Biochemist: The target is the surface composition regulator from Enterobacterales.

Target sequence: MNHNDMYSMKNFDFLARSFARMHAQGQPVDLQAIVGNMDEEHREWFCQRYELYCRQVSSQAEAAH

Starting minibinder: SLSERFTAFILRLSRVRDANEGASPDALGKILMKLINNFAKELKKMAKKGKLSKKEIKISKKTLADIREAVEIFIESLKADQ

Computed backbone of the complex, before any changes:
């Protein structure tokens, strides 16, 4: 990674959070359209963050049990 | 489709953030919020033309609110790094 790695990671985190919220709203999320232009390393990391946020957002939104 | 429009828009926000890497957090925040507001106007026009169902209008408002929150979090994280 170059000297802008922290900014890049925050940008990928933004994407993962945003699309996880879309998924929680019941909208289809086309992961191929999102990651199709990413490096394989960033693609794998984004998918892990996306899955994590999907679990967190769903858990928080449905904490009422 | 609504989901395709949101996907393209979120990816566009990401590209604008990358293109403005050197901007101050406040300047970047204004740029991103302007893009969000313009997209919201586009969705409102579609709703008035009957191109969005009532469910899609509700989802789009919620999704826009979530995107605004995500931008605020991103900008605050940049300010914290300065």
């Amino acid at each position: 990674m170059n000297h802008n790695d922290m900014y890049s990671m925050k940008n990928f985190d933004f994407l993962a959070r945003s699309f996880a919220r879309m998924h929680a709203q019941g909208q289809p999320v086309d992961l191929q359209a999102i990651v199709g232009n990413m490096d394989e390393e960033h693609r794998e990391w984004f998918c892990q963050r996306y899955e994590l946020y999907c679990r967190q957002v769903s858990s928080q939104a449905e904490a009422a049990h | 489709s609504l989901s395709e429009r949101f996907t393209a828009f979120i990816l566009r926000l990401s590209r604008v953030r990358d293109a403005n890497e050197g901007a101050s957090p406040d300047a970047l925040g204004k740029i991103l919020m302007k893009l969000i507001n313009n997209f919201a106007k586009e969705l409102k026009k579609m709703a008035k033309k009957g191109k969005l169902s009532k469910k899609e209008i509700k989802i789009s408002k919620k999704t826009l609110a979530d995107i605004r929150e995500a931008v605020e979090i991103f900008i605050e994280s940049l300010k914290a790094d300065q």

Structural biologist: All the structures and changes in binding here are predictions, not measurements.

Biochemist: The first trial is S3Y, in the binder's first helix. What happens?

Structural biologist: It is predicted to weaken binding greatly. In the starting design, our template, Ser3 rests against the target's Pro28. With tyrosine there is no reliable placement of the binder, so crowding by the large ring is only a guess.

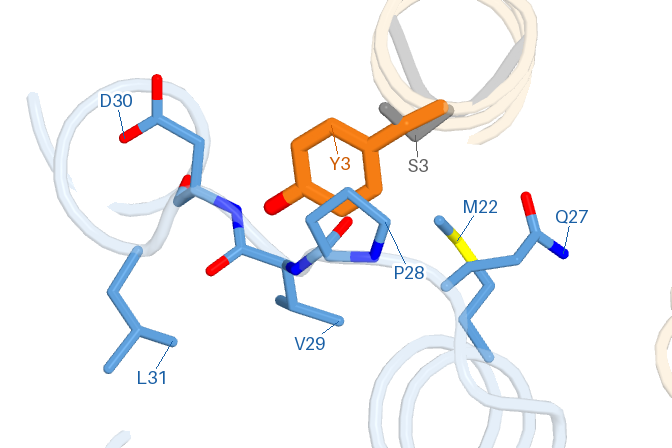
S3Y laid onto the template's pose near target Met22, Gln27 and Pro28, with the old side chain gray, the new one orange and target residues blue. The close-ups each come from a single predicted structure, whose polar contacts are dashed; the discussion ignores those that don't recur across predictions.

Biochemist: What about S3T at the same position?

Structural biologist: That is also strongly disfavored by the calculation, and the binding arrangement is again uncertain. Threonine keeps the hydroxyl and adds just a methyl group. Both replacements are larger than serine, which suggests little room beside target Pro28.

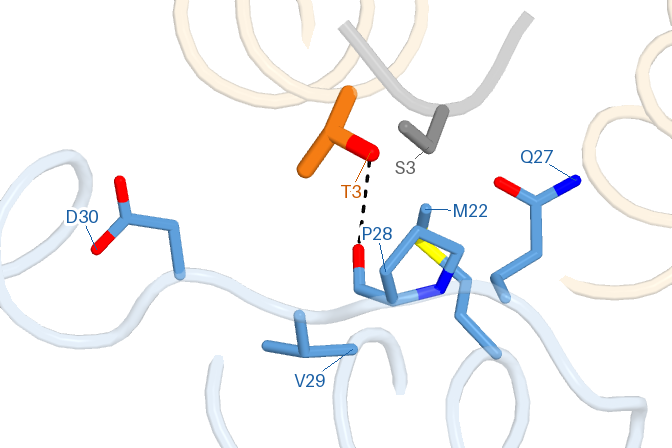
S3T beside target Met22, Gln27 and Pro28.

Biochemist: How does E69A, in the third helix, fare?

Structural biologist: It is computed to be unfavorable. Glu69 forms a salt bridge with target Arg21, which alanine cannot make. That loss may be the cause, though the variant's contacts cannot be read with confidence.

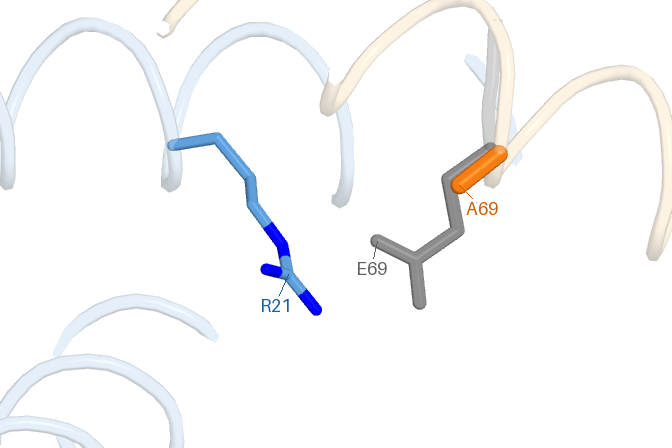
E69A laid onto the template's pose, with target Arg21.

Biochemist: And D66F, a turn earlier in that helix?

Structural biologist: The mutation is predicted to weaken binding. Asp66 pairs with target Arg21 and hydrogen-bonds to Gln25. With phenylalanine the binder sits differently, and the ring meets a largely hydrophobic target patch including Phe19, Met22, Val29 and Ile34. Those contacts apparently do not repay the loss of the original arrangement.

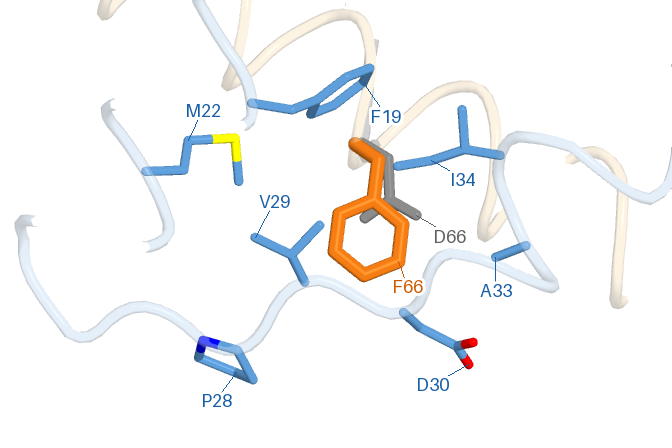
D66F with the old binder laid onto the variant's pose, near target Phe19, Met22, Val29 and Ile34.

Biochemist: What does D81N do near the binder's C terminus?

Structural biologist: The calculation disfavors it. Asp81 makes a salt bridge with target Lys10, while the variant has no dependable pose. Asparagine has nearly the same shape but is neutral, so the negative charge probably matters.

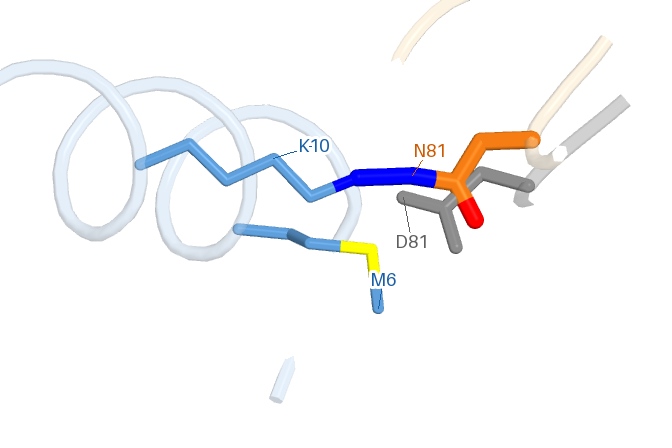
D81N with target Met6 and Lys10.

Biochemist: E21R reverses a charge in the loop after the first helix. What is the result?

Structural biologist: It is computed to be about neutral, so the template stays. Glu21 hydrogen-bonds to target Asn4 and lies against Tyr7. Arginine does both and adds a hydrogen bond to Ser8, while binder Glu69 loses its bridge to target Arg21. This loop position seems to accept either charge.

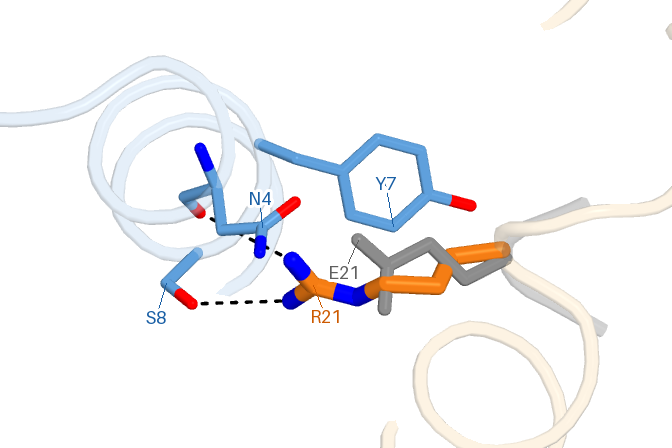
E21R with target Asn4, Tyr7 and Ser8.

Biochemist: Back in the first helix, how about F6L?

Structural biologist: Binding is predicted to weaken. Leucine touches target Met22 as Phe6 does, but binder Ile10 loses its contact with Met22, and binder Thr63 its hydrogen bond to Gln27. The larger ring may support the surrounding packing.

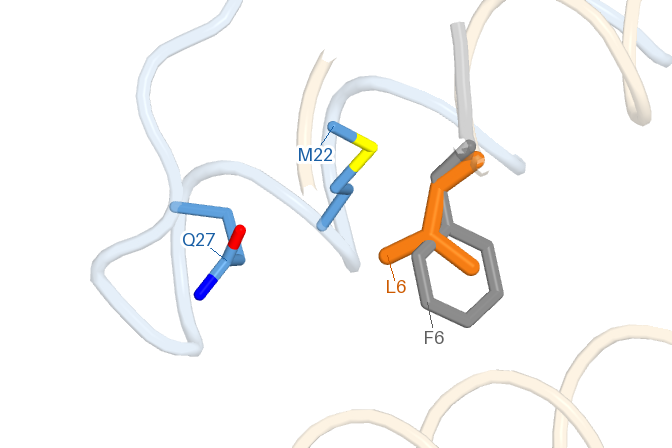
F6L next to target Met22 and Gln27.

Biochemist: What comes of L2M?

Structural biologist: Predicted binding is essentially unchanged, and the mutation is not kept. Either side chain only grazes target Gln27. Binder Glu21 loses its hydrogen bond to target Asn4, at no evident cost.

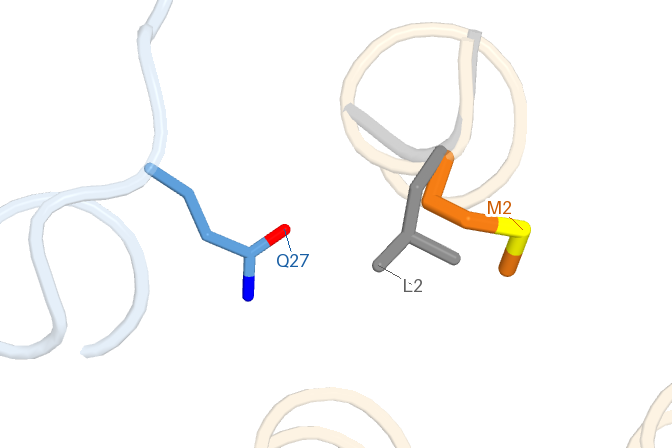
L2M near target Gln27.

Biochemist: And S14Q, farther along that helix?

Structural biologist: This one is computed to be unfavorable. Ser14 hydrogen-bonds to target Asn11 and sits against Leu15. The longer glutamine may not fit such a close approach, but its complex is too uncertain to confirm that.

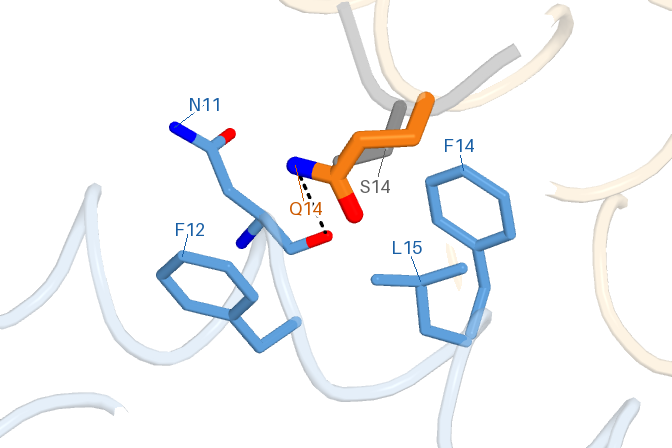
S14Q among target Asn11, Phe12, Phe14 and Leu15.

Biochemist: How does L2K turn out?

Structural biologist: It is disfavored by the calculation, with no clear binding arrangement. Leu2 hardly reaches target Gln27, so the contacts do not explain this. Since methionine is tolerated, the position may prefer a hydrophobic side chain.

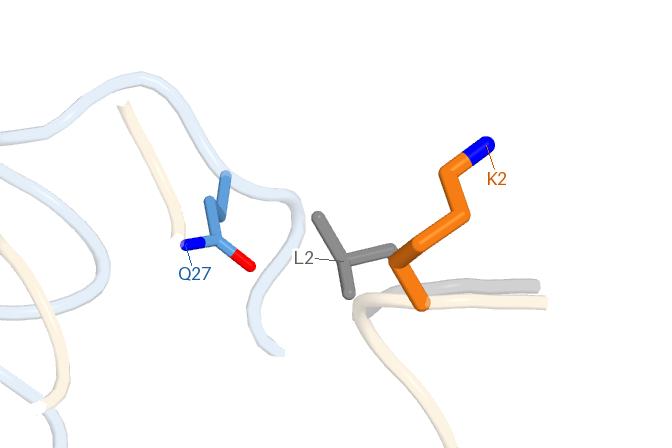
L2K near target Gln27.

Biochemist: What about the charge reversal R15E, also in the first helix?

Structural biologist: The calculation shows no real preference, so Arg15 stays. It only brushes target Asn37, and glutamate finds no consistent partner. Some polar contacts shift elsewhere, including loss of the bridge from binder Glu69 to target Arg21, but position 15 looks peripheral.

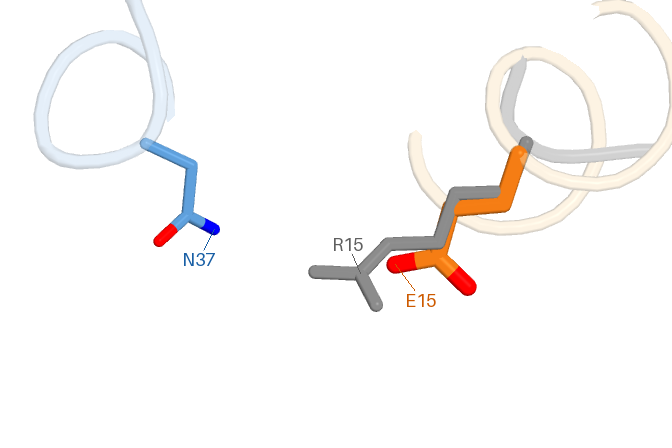
R15E with target Asn37.

Biochemist: What happens with A70D, in the third helix?

Structural biologist: It is predicted to strengthen binding greatly, and the variant becomes the template. Ala70 simply touches target Phe14, whereas aspartate forms salt bridges with the target's Arg17 and Arg21 and hydrogen-bonds to Ser18. A carboxylate between two positive side chains is the likely source of the gain. Packing also shifts: binder Leu11 and Ile73 gain hydrophobic contacts, while Ile10, Leu13 and Val71 lose some.

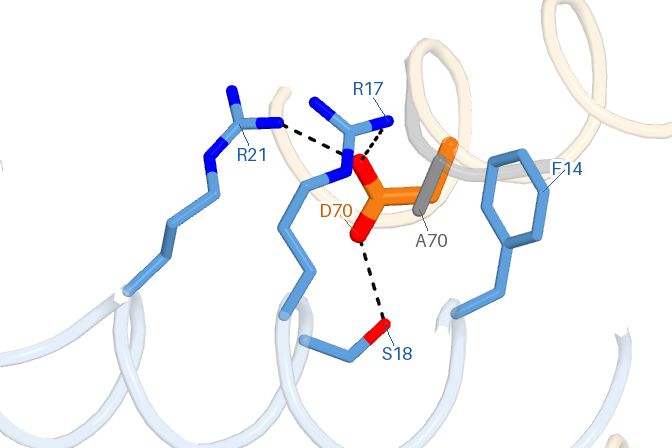
A70D among target Phe14, Arg17, Ser18 and Arg21.

Biochemist: On that template, what does K62Q do?

Structural biologist: Its computed effect is negligible, and it is not carried forward. Lys62, in the third helix, leans on target Gln25 and sits near the like-charged Arg21. Glutamine keeps the Gln25 contact and removes the charge, so any repulsion there seems minor.

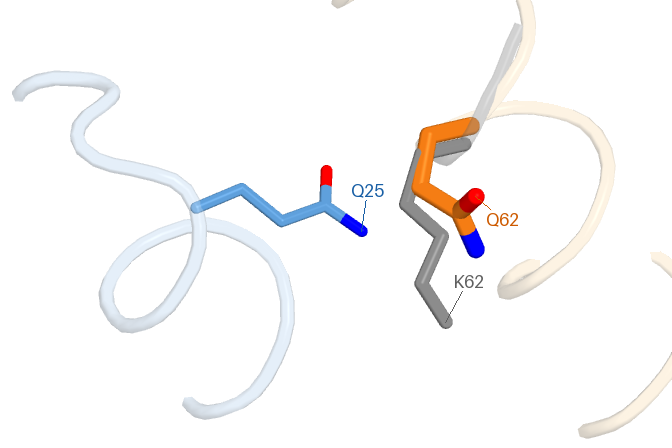
K62Q beside target Gln25.

Biochemist: And D70F?

Structural biologist: The calculation disfavors it, so Asp70 stays. The ring lies across target Phe14, Arg17, Ser18 and Arg21, but cannot make aspartate's salt bridges or hydrogen bond. Although binder Ile10 and Leu13 recover some packing, this site appears to reward complementary charge over hydrophobic bulk.

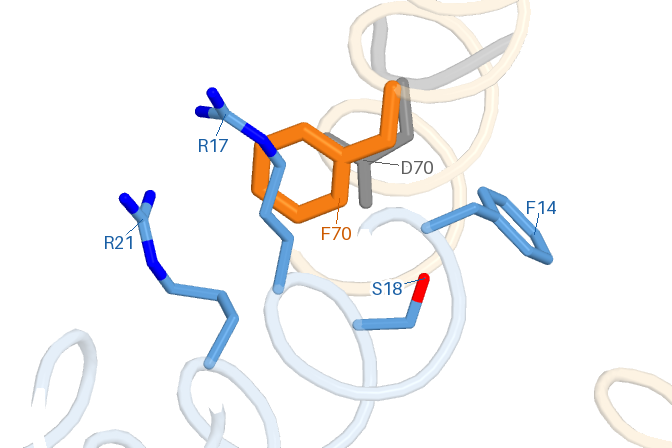
D70F among target Phe14, Arg17, Ser18 and Arg21.

Biochemist: How does R17M, in the binder's first helix, fare?

Structural biologist: It is computed to be favorable and joins A70D in the template. Methionine gives up arginine's hydrogen bond to target Asn11, but still touches that residue, keeps the backbone hydrogen bond with Tyr7 and adds contact with Phe14. Binder Ile10 and Leu13 also meet Phe14 now, while Ile73 leaves it. A flexible nonpolar chain plausibly suits this aromatic patch, and removing a positive charge may help too.

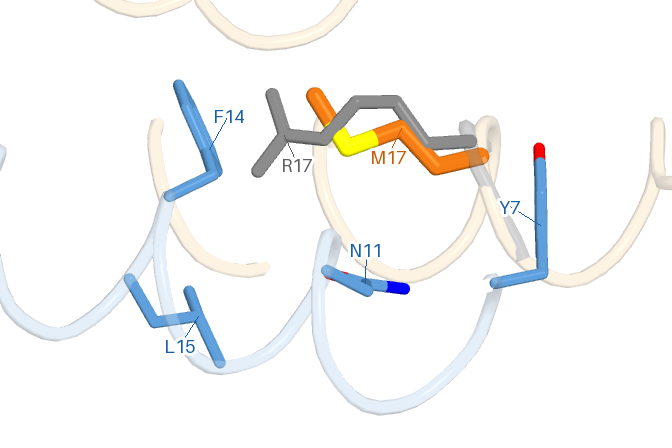
R17M with target Tyr7, Asn11, Phe14 and Leu15.

Biochemist: What does E21R do in this background?

Structural biologist: Once more, binding is predicted to stay about the same, and Glu21 is retained. Both side chains rest on target Tyr7. Arginine adds a salt bridge with Asp5 and a hydrogen bond to Ser8, which may be too exposed to water to contribute much.

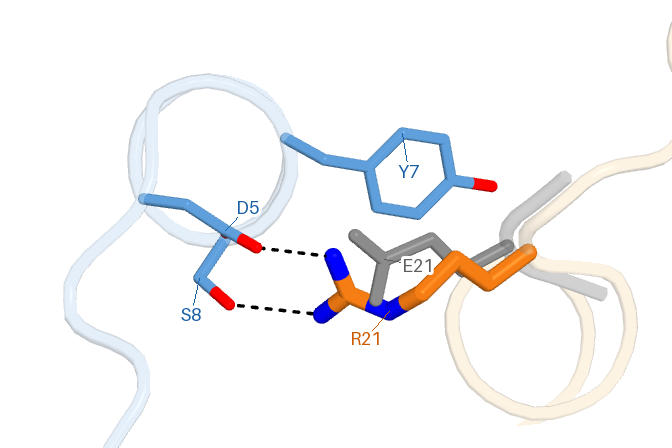
E21R with target Asp5, Tyr7 and Ser8.

Biochemist: And E69L, in the third helix?

Structural biologist: It is computed to be roughly neutral, leaving the template as it is. Leucine trades the salt bridge with target Arg21 for a glancing touch. Binder Asp66 also loses its bridge to Arg21, and Asp18 its hydrogen bond to target Asn11, while Asp70 gains packing against Arg21. Asp70 may make Glu69 dispensable, but the earlier E69A trial differs in both side chain and template, so that remains an inference.

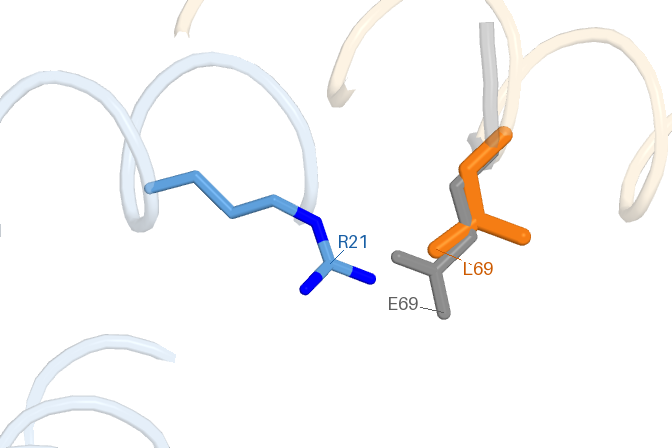
E69L beside target Arg21.

Biochemist: Which design comes out best overall?

Structural biologist: A70D+R17M, which is predicted to bind far more strongly than the start and has a confidently modelled interface.

Its sequence: SLSERFTAFILRLSRVMDANEGASPDALGKILMKLINNFAKELKKMAKKGKLSKKEIKISKKTLADIREDVEIFIESLKADQ

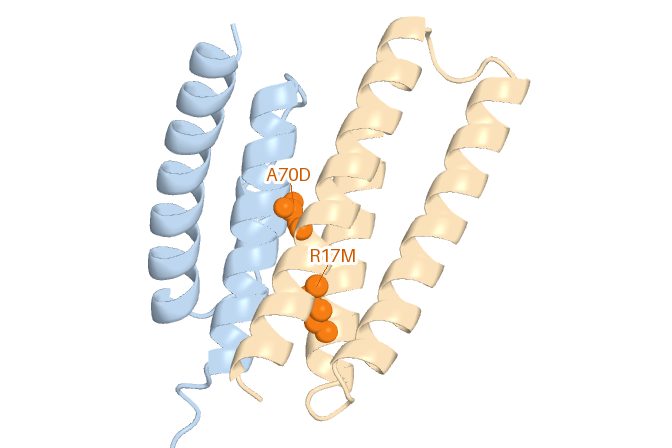
The whole complex, with the target pale blue, the binder pale orange and the A70D+R17M side chains as orange spheres.

Biochemist: So what does this target want from a binder?

Structural biologist: The predictions favor two helices with different jobs. The third offers acidic side chains to the target's basic ones: above all Asp70 between target Arg17 and Arg21, with Asp66 also facing Arg21 and Asp81 facing Lys10. Its Phe74 and Leu78 cover target Tyr7, though neither is varied here.

The first helix supplies mostly nonpolar packing: aromatic Phe6 on target Met22, Met17 on target Phe14, and the untested Ile10 and Leu11 on target Phe19. Small serines are preferred at binder positions 3 and 14, and a hydrophobic residue at position 2.

The calculations argue against enlarging those serines, shrinking Phe6, placing lysine at position 2, neutralizing Asp81 or replacing Asp66 or Asp70 with phenylalanine. Binder position 69 accepts leucine in the later template, though alanine is disfavored in the starting one. Positions 15, 21 and 62 tolerate the charge changes tried, with no predicted gain.